Target, a HIRAN domain-containing protein from Pseudomonadota: MNRRSFLSTLTALLGAGGASAATLSLGGQSNTEHRIELLRSPIAGFQYHDGETVWSQLRVADALQLIREADNVHDPRAVRVEWQGHILGYVPRLDNATISYLLDHQQNLQAYITALEESRNPWQRVTFTVHLAT

Starting nanobody, numbered sequentially: QVQLVESGGGLVQPGGSLRLSCAASGFSLSDYISSWVRQAPGEGFEWVSSILPDGFVLDGDSAKGRFTTSRDDAKNTLYLQMSNLQPEDTGVYYCATRPANGGNRDSESWGQGTQVTVSS

Backbone model:
Amino acid sequence: MNRRSFLSTLTALLGAGGASAATLSLGGQSNTEHRIELLRSPIAGFQYHDGETVWSQLRVADALQLIREADNVHDPRAVRVEWQGHILGYVPRLDNATISYLLDHQQNLQAYITALEESRNPWQRVTFTVHLAT
Amino acid sequence: QVQLVESGGGLVQPGGSLRLSCAASGFSLSDYISSWVRQAPGEGFEWVSSILPDGFVLDGDSAKGRFTTSRDDAKNTLYLQMSNLQPEDTGVYYCATRPANGGNRDSESWGQGTQVTVSS
Repeated sequence: MNRRSFLSTLTALLGAGGASAATLSLGGQSNTEHRIELLRSPIAGFQYHDGETVWSQLRVADALQLIREADNVHDPRAVRVEWQGHILGYVPRLDNATISYLLDHQQNLQAYITALEESRNPWQRVTFTVHLAT
Repeated sequence: QVQLVESGGGLVQPGGSLRLSCAASGFSLSDYISSWVRQAPGEGFEWVSSILPDGFVLDGDSAKGRFTTSRDDAKNTLYLQMSNLQPEDTGVYYCATRPANGGNRDSESWGQGTQVTVSS
């Protein structure tokens, strides 16, 4: 994280999650919108998906998409984490009960990268937050 | 003509406070993701915080509980209010902006930085 060149990690797309919250604030009252942090977590399974392929493009503050995988045979509460259509991994099983429940109930969840780290431990590569937009 | 100018750095005693400013010209900060980034002597860059176009702030570990990031759209200026400063906060503080949407994102902008020194 702090030993990487931040310059090479600053380019990114603010994803679909941010757009849905912004539409309610067009009347100039955007600073009153409340986003409640629900989770600060590593991405599970980072080593098994597209993470290394897109690694050089990931940036802190990038929006992430949370995709409910209700038909996942290994975890009926699975929530996939994507960056610009690329699979990075999953919300960890120990943390996904609330997240999957809120997604199943059409709540507006927004997720952002908060840390990126070179590491041989895949659990240390990407840290993200999830917020409930009210 | 995009320009970012940081100010407000200086020498402060441990426990002190500083407010850094980053004045932007040539574009509107409310269209960009704006960040504070710092670099301690001999170290790499450390992300401090970001503010999204809609005003939502994401804090890094170093900002939690001590630093507050804000943006004044009328003045087109980004702020970092730092309190309870410690010697470990010494470094050059930069503001940086990048596009908030998917288009061509090669246009990152950085200021030249402002020095913060925390020492007795």

All structures and changes in binding described here were computed, not measured in the lab.

## Mutant 1

With p.Leu58Lys + p.Arg98Lys, the modelled interaction got much weaker. Leu58, in CDR2, had packed against the target's Ala61 and Tyr112. Arg98, in CDR3, had lain against target Arg59, hydrogen-bonded to the Val60 backbone and formed a salt bridge with Asp62. The mutant had no reliable placement, so neither swap could be blamed alone. The starting design remained the template.

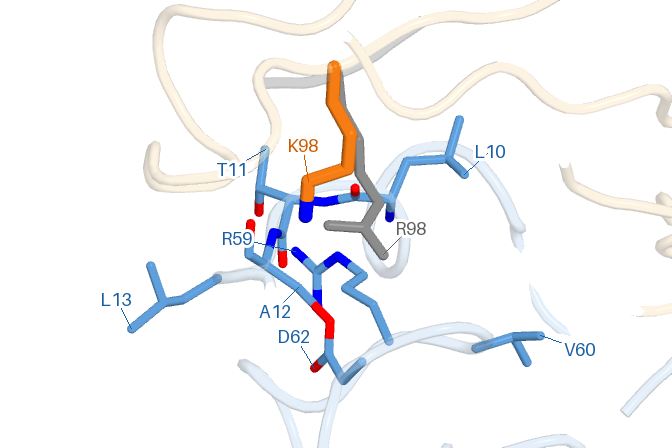
The p.Arg98Lys swap on the template's pose near target Arg59, Val60 and Asp62, with the old side chain gray, the new one orange and target residues blue. In every panel, a dashed line is a polar contact in that particular model; some don't hold up in repeat predictions, and the text doesn't count them.

## Mutant 2

The CDR1 swap p.Ser34Ala came out ahead in the prediction and was carried forward. Neither side chain touched the target consistently, so removing the hydroxyl presumably acted indirectly. The nanobody shifted and gained three links: its Asp61 and Glu108 formed salt bridges with target Arg40 and Arg59, respectively, and its Arg105 hydrogen-bonded to the backbone of target Ser56.

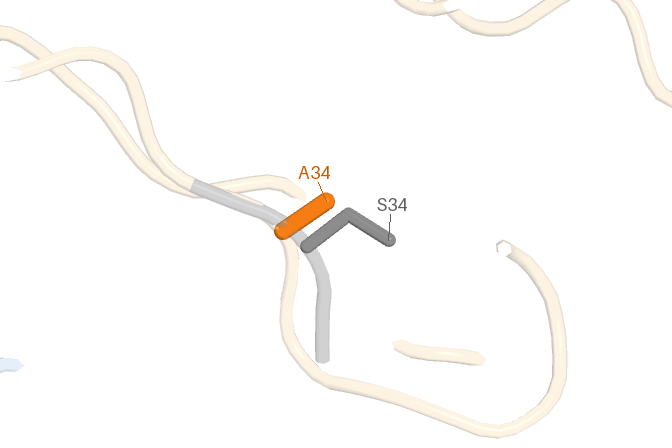
The p.Ser34Ala swap, with no target residue close enough to draw.

## Mutant 3

The pair p.Leu52Val + p.Gly103Lys ranked far lower than the template. In CDR2, Leu52 had packed against target Tyr112, whereas the shorter valine only grazed Tyr112 and Ala61. In CDR3, Gly103 had brushed target Gln57, and the lysine leaned on Gln84 in a shifted pose. Lost hydrophobic reach was a plausible cause, but the lysine could also have contributed.

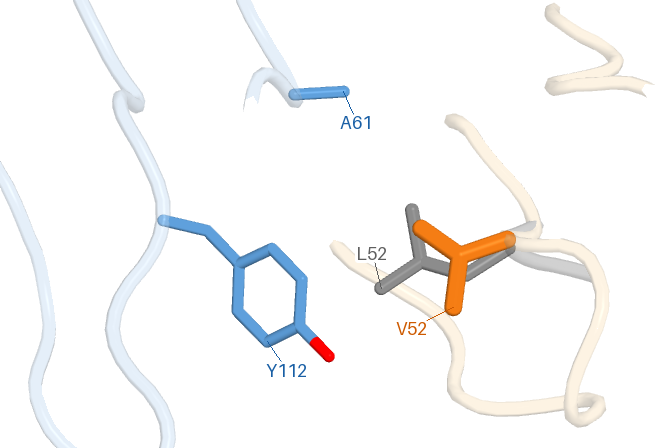
The p.Leu52Val swap by target Ala61 and Tyr112, with the old binder overlaid on the new pose.

## Mutant 4

After p.Gly55Thr, the modelled interaction was weaker. This CDR2 glycine had no consistent partner, and threonine merely brushed target Ser30 as the pose moved. Glycine allows backbone angles that a branched residue resists, so the loop's shape may have suffered.

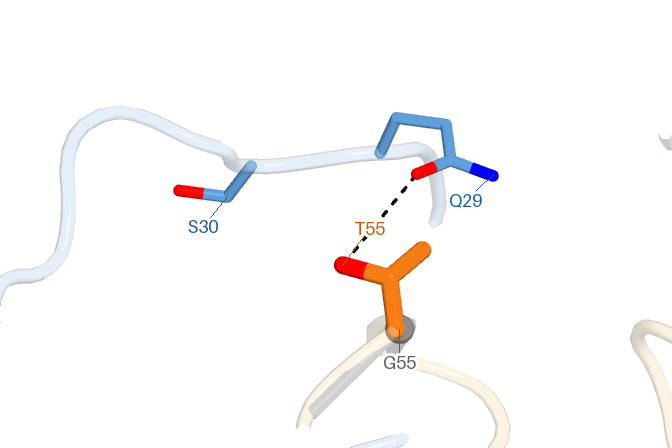
The p.Gly55Thr swap near target Gln29 and Ser30.

## Mutant 5

Combining p.Asp59Ala + p.Arg98His left the mutant far behind in the prediction, without a dependable pose. The backbone of Asp59, in CDR2, had hydrogen-bonded to target Arg40. Histidine is shorter than arginine and mostly uncharged, so it probably could not replace Arg98's bridge to target Asp62, although the two swaps were not separated.

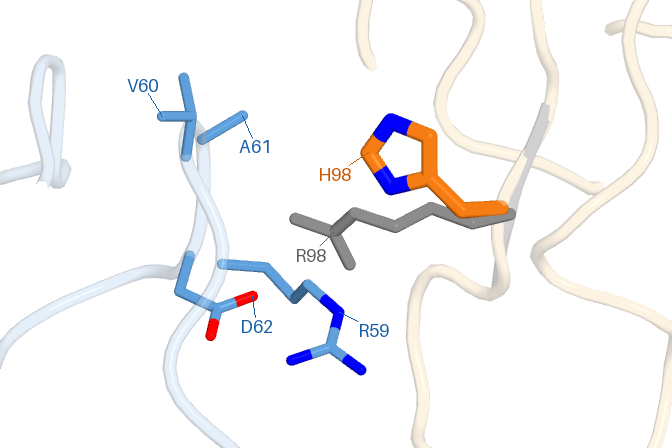
The p.Arg98His swap on the template's pose, beside target Arg59, Val60 and Asp62.

## Mutant 6

The mutant p.Leu58Glu + p.Arg105Trp ranked much lower. Leu58 had rested on the target's Ala61, Tyr112 and His131, a largely nonpolar patch likely to suit a carboxylate poorly. Arg105, in CDR3, had bonded to the backbone of target Ser56 and lain against Arg59 despite their like charges. No trustworthy pose emerged to show which swap mattered more.

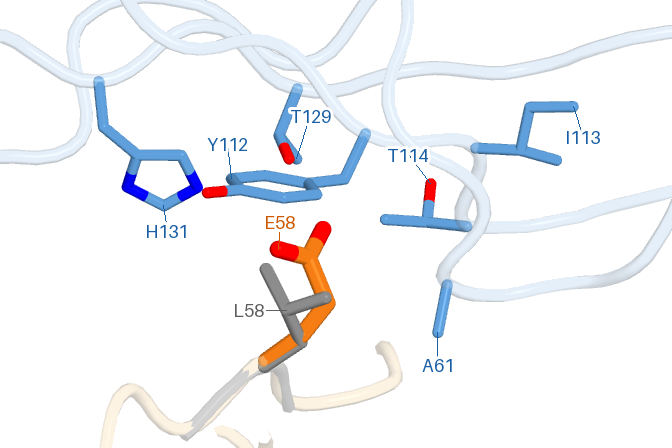
The p.Leu58Glu swap on the template's pose, near target Ala61, Tyr112 and His131.

## Mutant 7

The modelled interaction weakened sharply with p.Phe56Tyr + p.Leu58Trp. In CDR2, Phe56 had packed against target Arg35, Tyr112 and His131, sharing the last two with Leu58. Enlarging both side chains may have crowded this patch, but the mutant could not be placed with confidence.

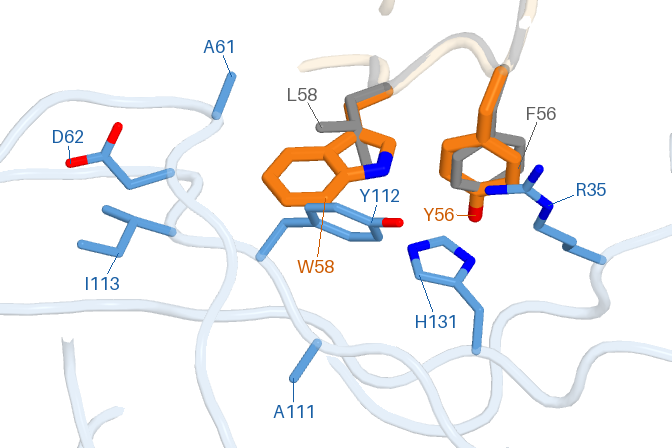
The p.Phe56Tyr + p.Leu58Trp swaps on the template's pose, near target Arg35, Ala61, Tyr112 and His131.

## Mutant 8

With p.Gly55Asp + p.Arg98Lys, the design came out far behind in the prediction. Like the glycine, Asp55 had no lasting partner. Lys98 kept the contact with target Arg59 and the bridge to Asp62 but lost the bond to the Val60 backbone. The pose shifted, and the binder's Arg105 released target Ser56. Positive charge alone seemed insufficient at position 98, though losing Gly55 could also have hurt.

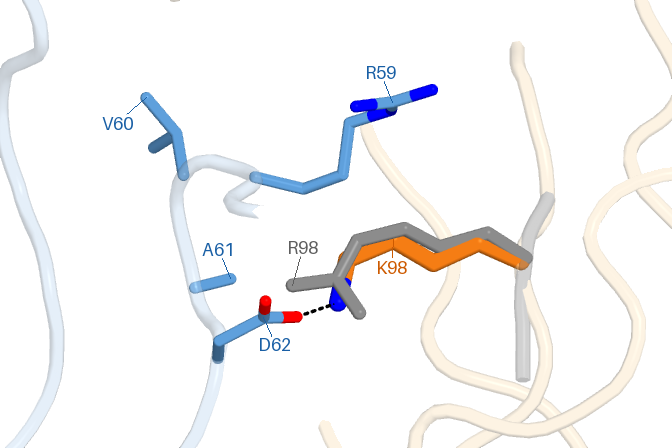
The p.Arg98Lys swap beside target Arg59, Val60 and Asp62.

## Mutant 9

On its own, p.Arg98Trp ranked far lower. Tryptophan preserved the contact with target Arg59 and the Val60 backbone bond, and in a shifted pose both it and the binder's Trp110 packed against target Leu7. The salt bridge to target Asp62 was gone, however, and the added packing apparently could not compensate.

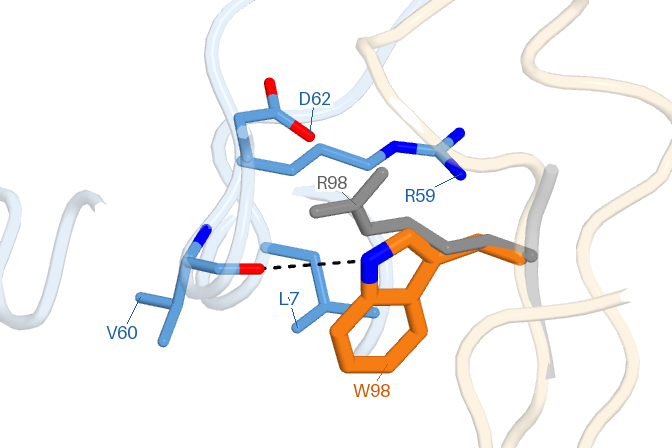
The p.Arg98Trp swap among target Leu7, Arg59, Val60 and Asp62.

## Mutant 10

The swap p.Asp59Gln left the modelled interaction about the same and was not kept. Asp59's backbone bond to target Arg40 disappeared, and glutamine found no regular partner. That bond therefore seemed dispensable, which pointed to the histidine as the likelier problem in mutant 5.

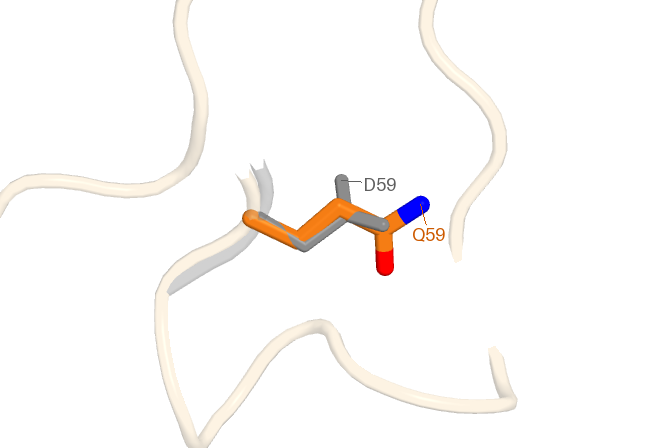
The p.Asp59Gln swap, with no target residue within drawing distance.

## Mutant 11

The modelled interaction got stronger with p.Phe56Leu + p.Glu108Asp, and this mutant became the template. Leu56 covered the same target residues as phenylalanine (Arg35, Tyr112 and His131), so an aromatic ring was not required. In CDR3, Asp108 kept the salt bridge to target Arg59. The smaller side chains may have allowed a better fit as the pose adjusted, but neither could be credited alone.

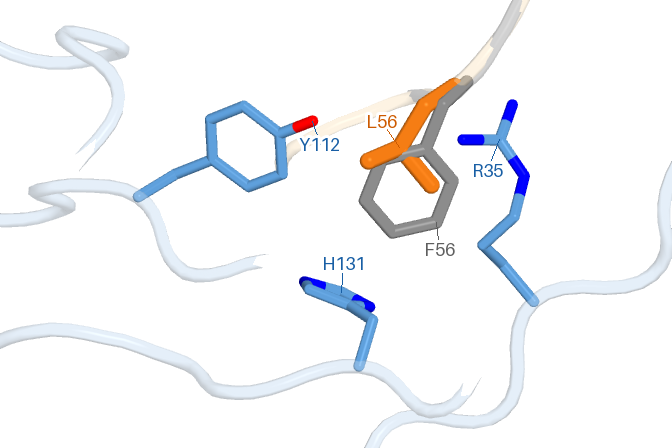
The p.Phe56Leu swap against target Arg35, Tyr112 and His131.

## Mutant 12

Two CDR3 swaps, p.Ala96Thr + p.Asn101Gly, ranked higher and together entered the template. Position 96 had no stable target contact before or after. Asn101 had none either, and glycine only skimmed target Asp62 and Gln84 in a shifted pose. These contacts did not explain the gain; a change in loop shape was one possibility.

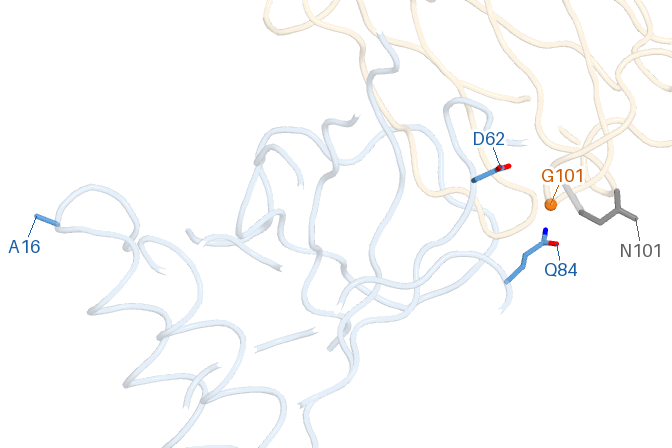
The p.Asn101Gly swap near target Asp62 and Gln84.

## Mutant 13

The prediction put p.Pro99Arg roughly level with the template, which was retained. Neither residue at this CDR3 position engaged the target consistently. The pose moved and the binder's Leu58 picked up packing against target His131, without any clear benefit.

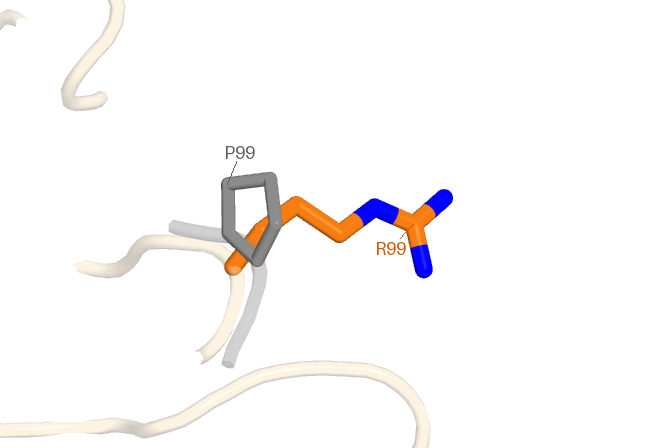
The p.Pro99Arg swap, with no target residue near enough to show.

## Mutant 14

With p.Leu56Tyr, the design fell behind in the prediction. Tyrosine still packed against target Arg35 and His131 and added a hydrogen bond to His131, while the backbone of the binder's Gly102 bonded to target Asp62. Packing against target Tyr112 was lost, though. Since both phenylalanine and leucine had made that contact, it appeared to be worth more than the new bonds.

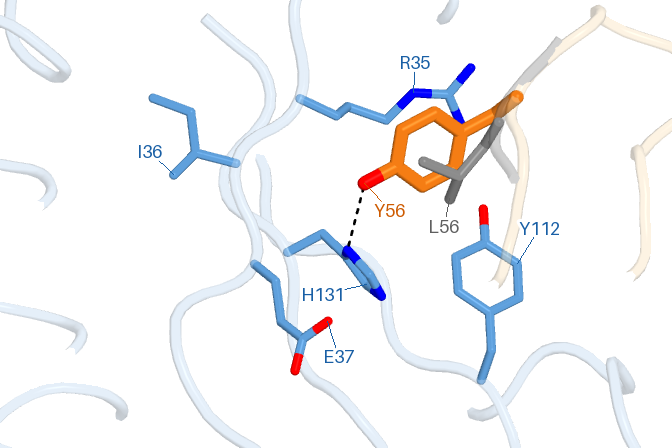
The p.Leu56Tyr swap near target Arg35, Tyr112 and His131.

## Mutant 15

The combination p.Ile33Met + p.Pro53Leu gave a weaker modelled interaction. In CDR1, methionine packed against target Ala61 as isoleucine had, and CDR2 position 53 remained without a steady partner. The pose shifted, but the contacts offered no explanation. Losing proline's rigidity may have unsettled the loop.

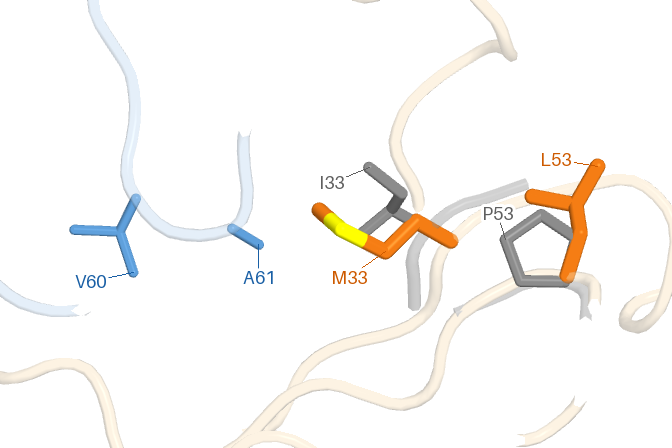
The p.Ile33Met + p.Pro53Leu swaps, with target Val60 and Ala61.

## Mutant 16

Applied to the current template, p.Arg98Trp again ranked lower. Arginine's contacts with target Arg59, Val60 and Asp62 all vanished, and the nanobody adopted a different pose, with tryptophan against target Ile36, Leu102 and Leu132. This supported the view that Arg98 anchored the template's pose.

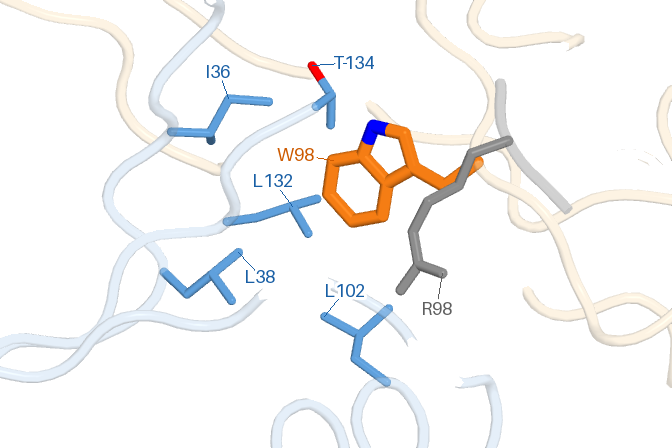
The p.Arg98Trp swap near target Ile36, Leu102 and Leu132, with the old binder overlaid on the new pose.

## The resulting design

Mutant 12 was the best overall, carrying p.Ser34Ala + p.Phe56Leu + p.Ala96Thr + p.Asn101Gly + p.Glu108Asp. It ranked far higher than the starting nanobody, and its interface was predicted with confidence.

Final sequence: QVQLVESGGGLVQPGGSLRLSCAASGFSLSDYIASWVRQAPGEGFEWVSSILPDGLVLDGDSAKGRFTTSRDDAKNTLYLQMSNLQPEDTGVYYCTTRPAGGGNRDSDSWGQGTQVTVSS

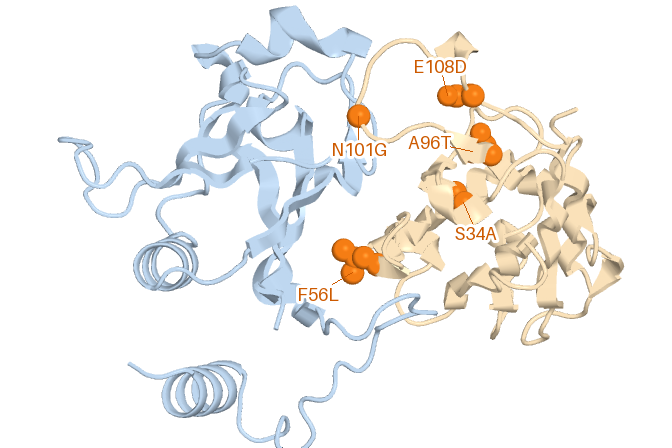
The final complex, with the target pale blue, the binder pale orange and side chains that differ from the start as orange spheres.

The predictions favored two main contact regions. At the target's Arg59–Asp62 loop, they favored arginine at binder position 98, supplying both a salt bridge to Asp62 and a backbone bond to Val60. Around target Ala61, Tyr112 and His131, they favored medium-sized hydrophobic side chains: the binder's Leu52, Leu56 and Leu58, with Ile33 alongside. Framework Trp47 added packing against target Val60 and Thr114. Complementary charges completed the interface, with binder Asp54, Lys64 and Asp108 pairing with target Arg35, Glu37 and Arg59, respectively.

On these predictions, the swaps to avoid were any replacement of the binder's Arg98 or Gly55, and tyrosine at position 56. Charge or bulk at binder position 58 and a shorter residue at 52 also looked unfavorable, though they were tested only in pairs. The predicted gains came from modest swaps that preserved the central hydrophobic packing and the Arg98 anchor.